# A minibinder on the sheet of a DUF4279 protein

A tyrosine, with its broad ring and polar tip, lies on a β-strand of our target, the DUF4279 domain-containing protein from Verrucomicrobium spinosum. Around it spreads a mixed surface of hydrophobic, polar and charged side chains. All the structures and binding effects here are predicted by computer, and none is an experimental finding.

Here is the target: MQTHFNFRRPLPKQGALLEILKKMSVFQAKLTIVSATLTPAQITKELAQAATFSKAIGDPKPGNNSVHEKSLWILHFGEEREEALQLLQERFLHFVGLNKGVLSQLATTPDTAIYLTIIAAYSGFHMGLVLTTEEIALLAEARVALDFNVSVEDD

And here is our 67-residue starting binder: MEKKDEKLKEEFDEFEEANAEESPEEKKLAKLRKDPNYEYYSYAFITPNGLLVRISIYRRKKKKKKK

Backbone model:
Amino acid sequence: MQTHFNFRRPLPKQGALLEILKKMSVFQAKLTIVSATLTPAQITKELAQAATFSKAIGDPKPGNNSVHEKSLWILHFGEEREEALQLLQERFLHFVGLNKGVLSQLATTPDTAIYLTIIAAYSGFHMGLVLTTEEIALLAEARVALDFNVSVEDD
Amino acid sequence: MEKKDEKLKEEFDEFEEANAEESPEEKKLAKLRKDPNYEYYSYAFITPNGLLVRISIYRRKKKKKKK
């Protein structure tokens, strides 16, 4: 399936062009594993991949006296502007594809869940992250839930 | 359809709790949920392939124009 979409914006007036250039869409992606039964070290071992960020059960939470009641394991795939969105997609899809069997196994562990979080900060113009049927099937095979967050930039 | 929607959204509660305020972007989204100037919409569904999906949209409310 082809994902060669290029939204062509209307040719803007002078003032509108400046506004468009100031409000560029930004995308981030991360994979998060939450577990009451696996430690971050166990997850790292199974994936042969260090987390970008992790918290163990009992670690303090920010801003209060509470503690993490589940392990948190996060691999951040980085941040890209709209014109380089394909690079971001290639990174997270490559990781999921390489590890789909291990991810699926982890997700069947009691009290364990895996999420791919995509955060898009939009300028309010035409754009889209497109996942093909094959990419959706890959995520489903890996048992990775998709969490899509879209915010419109303040102005 | 909305009853299924709410039940599917609950599958993300543990994720939200674990992730709360652990990153600048998630902190921003949490603020937007509480901001009375923003509308929050969410939708959850399962694809035919069995993929659990949630889409959350944070949109600034329209202001009355001052002109």
């Amino acid at each position: 399936m082809q994902t060669h979409f290029n939204f062509r914006r209307p040719l803007p007036k002078q003032g509108a062009l400046l506004e468009i250039l100031k409000k560029m869409s930004v995308f981030q992606a991360k994979l998060t594993i939450v577990s009451a039964t696996l430690t971050p070290a166990q997850i790292t071992k199974e994936l042969a991949q260090a987390a970008t960020f992790s918290k163990a059960i009992g670690d303090p939470k920010p801003g209060n006296n509470s503690v993490h009641e589940k392990s948190l394991w996060i691999l951040h795939f980085g941040e890209e502007r709209e014109e380089a969105l394909q690079l971001l997609q290639e990174r997270f899809l490559h990781f999921v594809g390489l590890n789909k069997g291990v991810l699926s196994q982890l997700a069947t562990t009691p009290d364990t869940a895996i999420y791919l979080t995509i955060i898009a900060a939009y300028s309010g113009f035409h754009m889209g992250l497109v996942l093909t049927t094959e990419e959706i099937a890959l995520l489903a095979e890996a048992r990775v839930a998709l969490d899509f967050n879209v915010s419109v930039e303040d102005d | 359809m909305e009853k299924k929607d709410e039940k599917l959204k609950e599958e993300f509660d543990e994720f939200e709790e674990a992730n709360a305020e652990e990153s600048p972007e998630e902190k921003k989204l949490a603020k937007l949920r509480k901001d009375p100037n923003y509308e929050y919409y969410s939708y959850a569904f399962i694809t035919p392939n069995g993929l659990l999906v949630r889409i959350s949209i944070y949109r600034r409310k329209k202001k009355k124009k001052k002109k």

The binder lays two helices across the target's sheet, near that tyrosine, Tyr115. It also pairs its second strand with the target's, from Leu146 to Val152. Each round changes the binder and compares the result with the working design, the best so far.

## The first helix and the face of the sheet

We begin with Phe15Tyr and Ala18Glu, and recognition of the target is predicted to be better. Tyr15 keeps the phenylalanine's packing against target Thr32 and Tyr115, leaves Asp147, and hydrogen-bonds to Thr117. Glu18 still touches target Val34, but also reaches His68 and the backbone of Glu69 and Lys70. Either set of new hydrogen bonds could help. This becomes the working design.

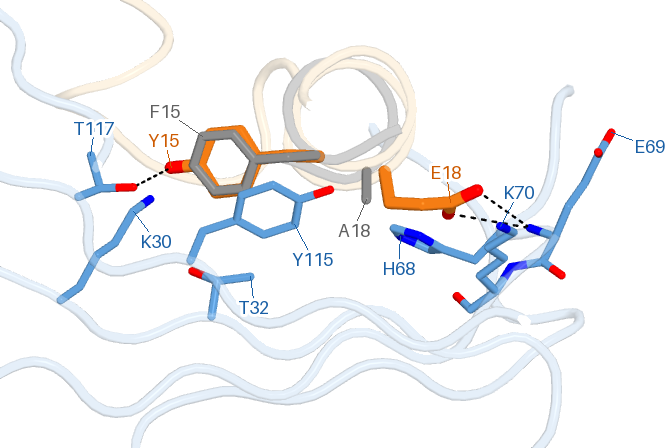
Phe15Tyr and Ala18Glu near target Thr32, His68, Lys70, Tyr115 and Thr117, with old side chains gray, new ones orange and target residues blue. Dashes in these pictures mark polar contacts in a single prediction; the text counts only contacts that most of the models share.

Next, Phe12Val, Tyr38Lys and Ile57Leu together are likely a major setback. Phe12 spans target Tyr115, Ala145 and Asp147, whereas the smaller valine touches Tyr115 and Val34 in a shifted pose. Lys38 loses the tyrosine's hydrogen bond to target Glu153. Leu57 fits closer to target Val150, apparently too little to compensate.

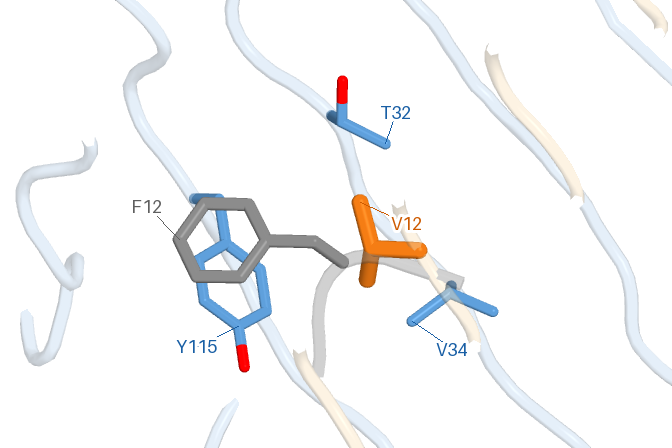
Phe12Val near target Thr32, Val34 and Tyr115, with the old binder laid onto the new pose.

For Tyr15Trp with Asn49Trp, the computed verdict is detrimental. Trp15 adds target Val34 but loses the hydrogen bond to Thr117, while Trp49 spreads from target Ala137 onto Thr133 and Ile136. Binder Glu14 and Glu18 each lose some packing, so the bigger rings may unsettle their surroundings.

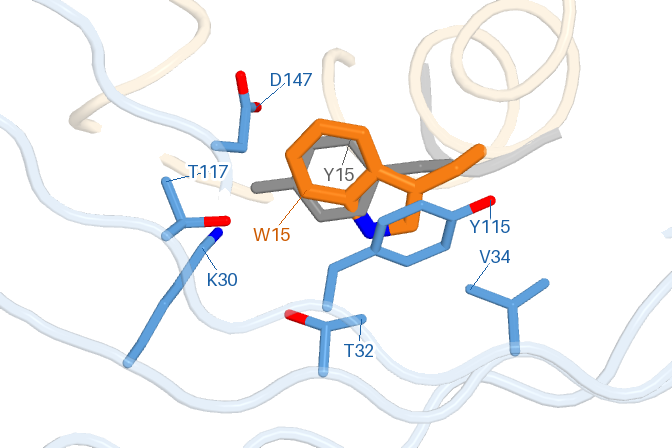
Tyr15Trp beside target Thr32, Val34, Tyr115 and Thr117.

In round four, Glu14Ala with Val53Phe is predicted to weaken binding. Alanine gives up the salt bridge to target Lys70. Phe53 finds only the valine's old partner, target Leu146, and binder Thr47 and Asn49 come away from target Ile136 and Ala137. Either change could account for the cost.

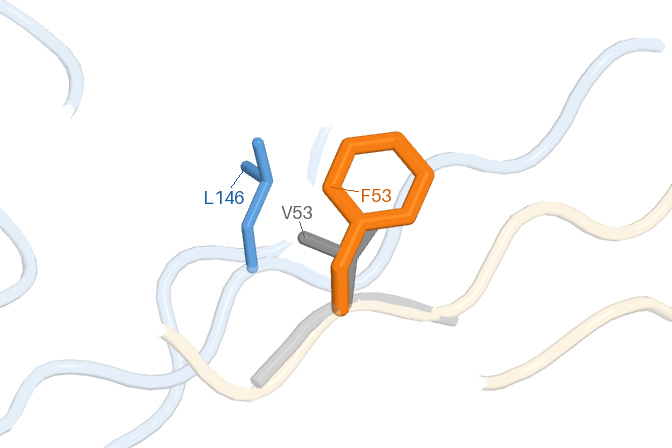
Val53Phe against target Leu146.

Now we examine Glu14Asp, Tyr15Val and Glu18Ala, and modelled binding is essentially unaffected. Asp14 keeps the bridge to target Lys70, Val15 still meets Thr32 and Tyr115, and Ala18 rests on Leu72. The hydrogen bonds won in round one disappear, but binder Asn19 now bonds to target Thr32 and Thr117, perhaps making up for them. We keep the round-one design.

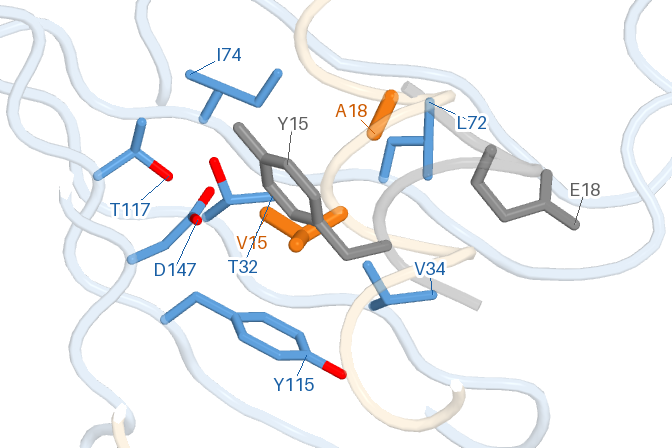
Tyr15Val and Glu18Ala near target Thr32, Val34, Leu72, Tyr115 and Thr117.

## Where the helices meet

In the variant with Glu25Gln and Ile57Gly, predicted recognition is far poorer. Glu25 engages target Lys30, His76 and Ile119, but the pose shifts and the glutamine lands at Val26. Ile57 only grazes the target, so its role may be to support the binder's own strand, something flexible glycine does poorly.

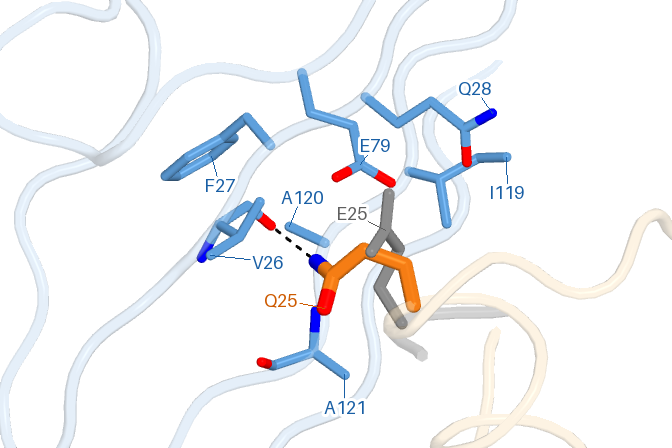
Glu25Gln near target Val26, Gln28 and Ile119, with the old binder laid onto the new pose.

Ala20Arg, Glu21Lys and Glu25Gln together are likely a wash. Arg20 finds no lasting partner, and Lys21 settles against target Pro62. Gln25 has no charge to offer target Lys30, but bonds to Gln28 and stays on Ile119. Since glutamine is tolerated here, the glycine is the stronger suspect in the previous round.

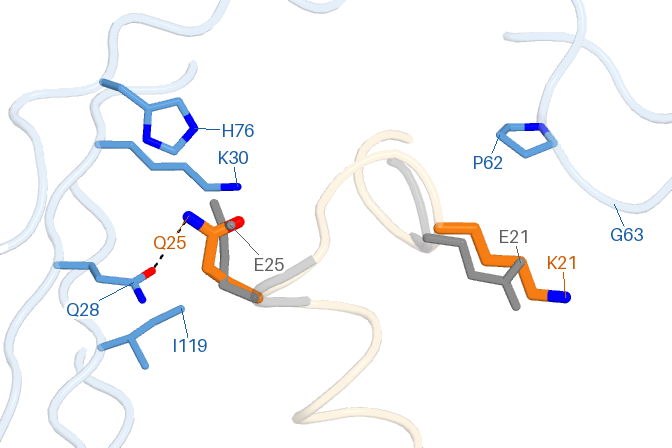
Glu25Gln and Glu21Lys near target Gln28, Lys30, Pro62 and Ile119.

## The paired strand and its neighbours

For Glu11Phe with Leu51Glu, the modelled verdict is strongly detrimental. Phe11 makes no steady contact, and the hydrogen bond to target Tyr115 that involved backbone atoms is gone. Leu51 sits among target Ile136, Leu139, Ala140 and Leu146. Glutamate finds backbone hydrogen bonds there, but they probably cannot repay the cost of putting a charge in such a hydrophobic spot.

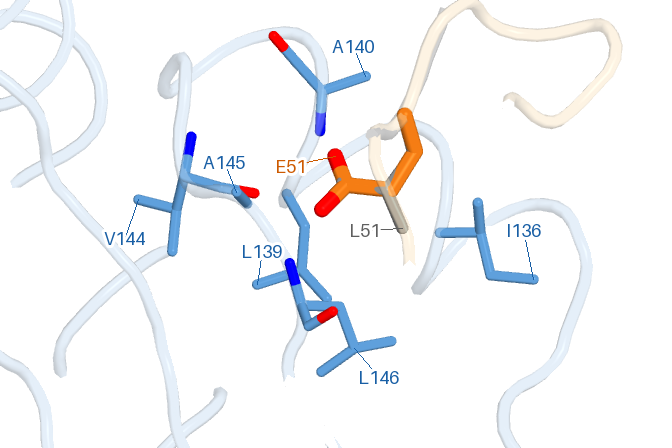
Leu51Glu among target Ile136, Leu139, Ala140 and Leu146.

In round nine, Phe12Tyr, Tyr15Thr and Leu51Asn are predicted to weaken binding sharply. Tyr12 merely brushes target Asp147 and Asn149, and Thr15 has no stable partner, so both leave Tyr115. Asn51 bonds to the backbone of target Val144 but keeps only Ala140 of the leucine's hydrophobic partners. Packing thins at every changed position, so we cannot single one out.

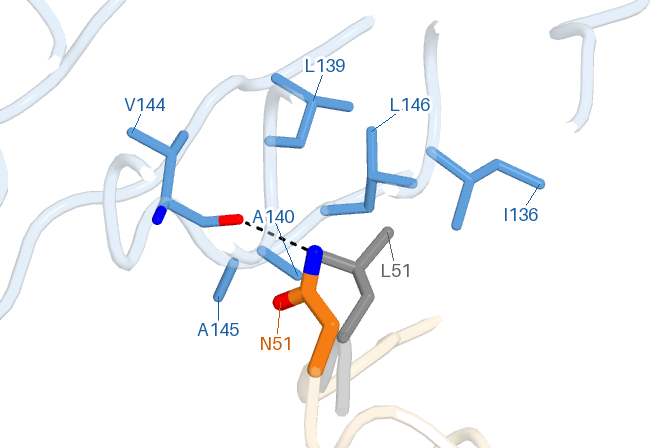
Leu51Asn near target Ile136, Leu139, Ala140, Val144 and Leu146.

Now consider Phe12Trp, Glu21Thr and Leu52Ile. Computed binding is greatly diminished, although the changed residues' contacts hardly explain why. Trp12 keeps target Tyr115, Ala145 and Asp147, Thr21 still skims Pro62, and Ile52 preserves the strand pairing. Binder Glu14, Glu17 and Glu18 do lose contacts, so the larger ring may be nudging the first helix.

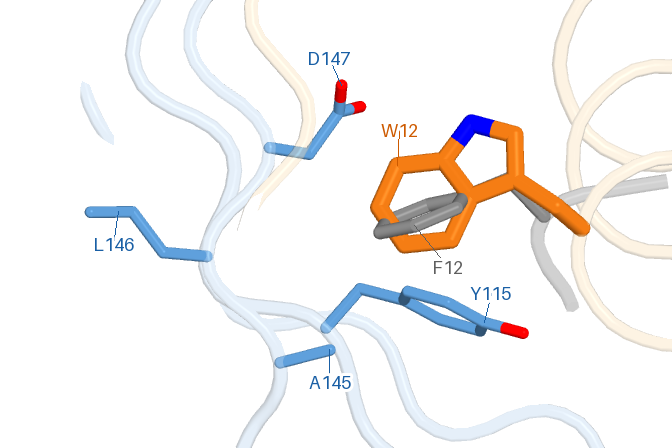
Phe12Trp against target Tyr115, Ala145, Leu146 and Asp147.

In the variant with Tyr15Val, Glu26Leu and Leu52Pro, recognition is predicted to be better. Leu26 trades a salt bridge with target Lys30 for packing against Thr117 and Ile119, surfaces that suit a nonpolar side chain. Val15 sits against target Val34 and Tyr115. Pro52 keeps Ala145 and the backbone bond to Leu146, presumably through its carbonyl, since proline has no amide hydrogen.

Binder Phe12 also gains target Leu146, and Glu18 bridges to Lys61, while Glu14 lets go of Lys70. The credit belongs to the three changes as a set, and this becomes the working design.

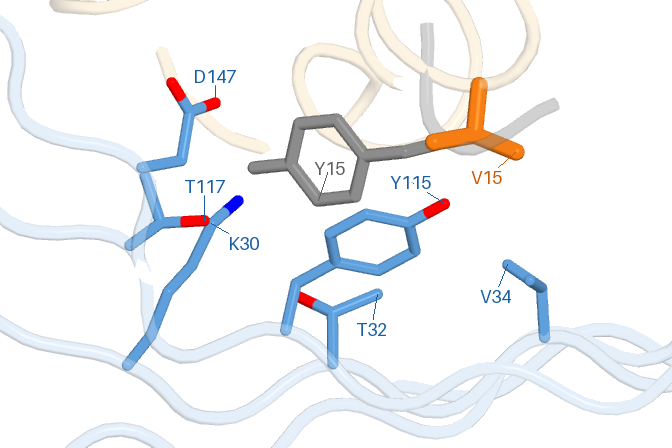
Tyr15Val near target Thr32, Val34, Tyr115 and Thr117.

Glu21Met with Leu51Arg is likely a serious setback. By now Glu21 hydrogen-bonds to target His68 and touches Phe53, and methionine loses both interactions. Arg51 leaves target Leu139 and, despite a backbone hydrogen bond, brings its positive charge close to Arg143. As with glutamate and asparagine, a polar group seems ill suited to this patch.

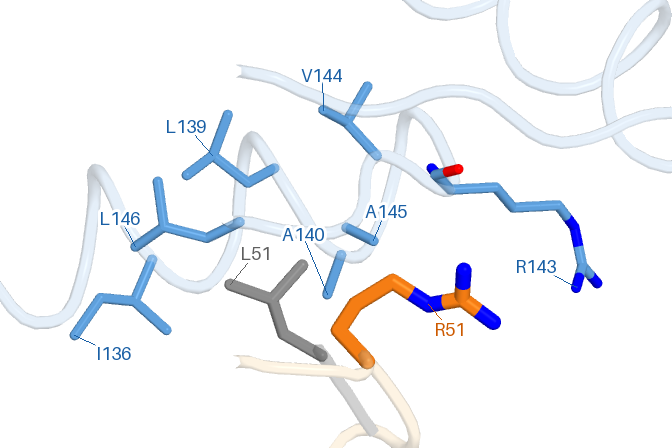
Leu51Arg near target Leu139, Ala140, Arg143 and Val144.

## The loop between the helices

For Glu22Asp, Lys28Arg and Glu39Asp, the computed verdict is inconsequential. Asp22 reproduces the glutamate's salt bridge to target Lys30, hydrogen bond to His76 and packing against Phe53 and Ile74. Arg28 keeps the bridge to target Glu153, and neither acid at binder position 39 engages the target. Charges and partners are preserved, and the working design stays.

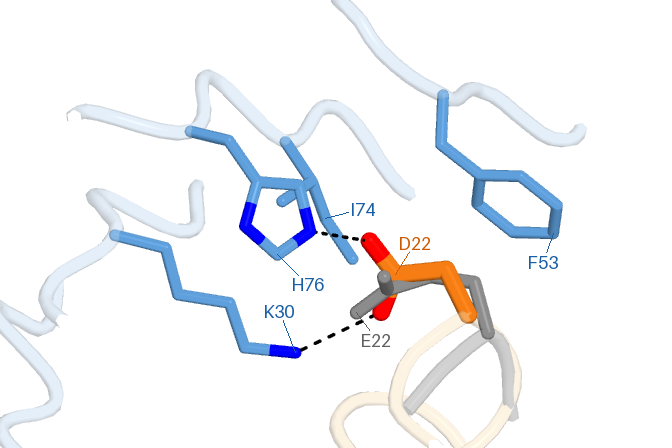
Glu22Asp among target Lys30, Phe53, Ile74 and His76.

In round fourteen, Asn19Met, Glu22Asp and Lys28Arg are predicted to leave binding about the same. Asp22 and Arg28 hold their salt bridges. Met19 replaces hydrogen bonds to target Lys30, Thr32 and Thr117 with packing against those residues and Ile74, apparently an even trade. We do not carry it forward.

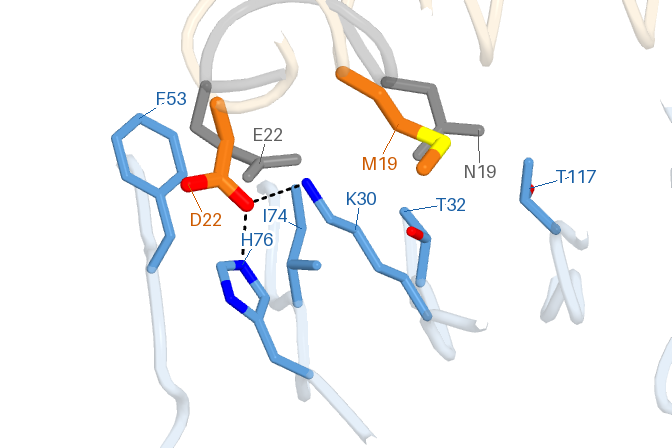
Glu22Asp and Asn19Met near target Lys30, Thr32, Ile74, His76 and Thr117.

Here we examine Glu22Asp and Lys28Arg alone, and expected binding is again little affected. Both salt bridges persist, though Asp22 lacks the bond to target His76 this time. The comparison suggests that Glu39Asp and Asn19Met each contribute little in the preceding variants. The working design stands.

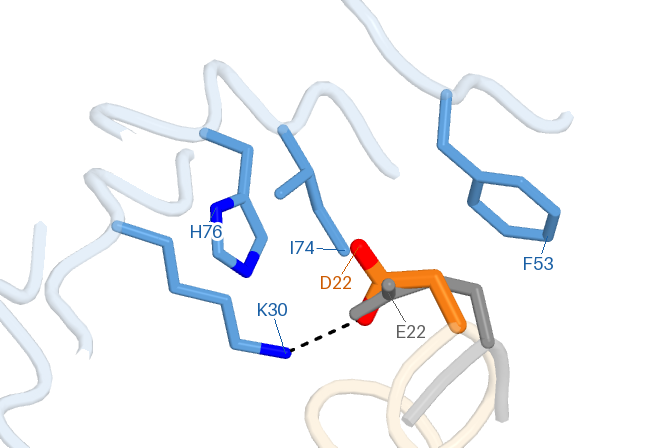
Glu22Asp beside target Lys30, Phe53, Ile74 and His76.

With Glu17Leu, Glu22Trp and Glu25Thr, predicted recognition is far poorer. No reliable pose emerges, so we can only reason from what is removed. Glu17 has no steady partner, but Glu22 holds target Lys30 and His76, and Glu25 reaches Gln28 and Ile119. Replacing the acid at 22 with a bulky, neutral ring is a plausible cause, though unproven.

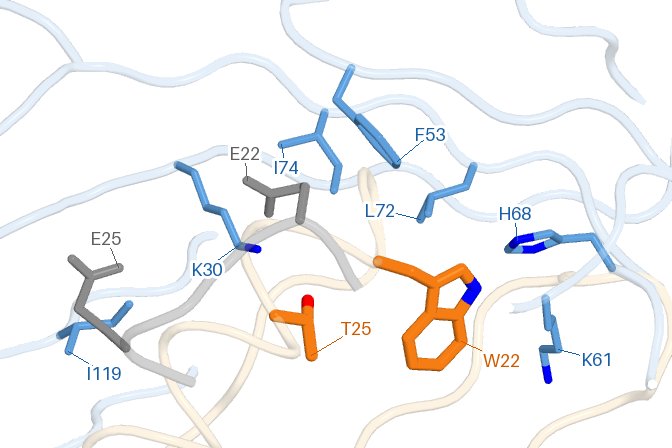
Glu22Trp and Glu25Thr near target Lys30, Phe53, Ile74 and Ile119, with the variant laid onto the earlier design's pose.

## The whole interface

The best design overall comes from round eleven: MEKKDEKLKEEFDEVEEENAEESPELKKLAKLRKDPNYEYYSYAFITPNGLPVRISIYRRKKKKKKK

It differs from the start by Phe15Val, Ala18Glu, Glu26Leu and Leu52Pro. It is predicted to bind better, and its interface is modelled with confidence.

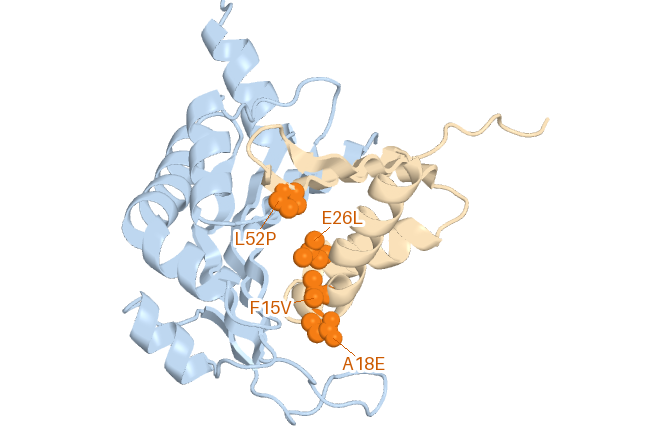
The final complex, with the target pale blue, the binder pale orange and side chains that differ from the start as orange spheres.

So what does this target want? Remembering that the changes come in groups, the predictions favor a binder strand that pairs with the target through positions 52, 54, 56 and 58, with Arg54 facing target Asp147. They favor phenylalanine at binder position 12 against target Tyr115, and leucine at 51 against Leu139 and Ala140. The best design also places a compact valine at 15 beside target Val34, and a leucine at 26 over Ile119.

Around that hydrophobic packing, the predictions favor matched charges: an acid at binder position 22 for target Lys30, a base at 28 for Glu153, and Glu18 within reach of Lys61. Binder position 19 tolerates asparagine or methionine. What they advise against is a polar or charged residue at 51, replacing Phe12, glycine at 57, and large rings at 22 or 53. Extra contact alone does not ensure better predicted binding.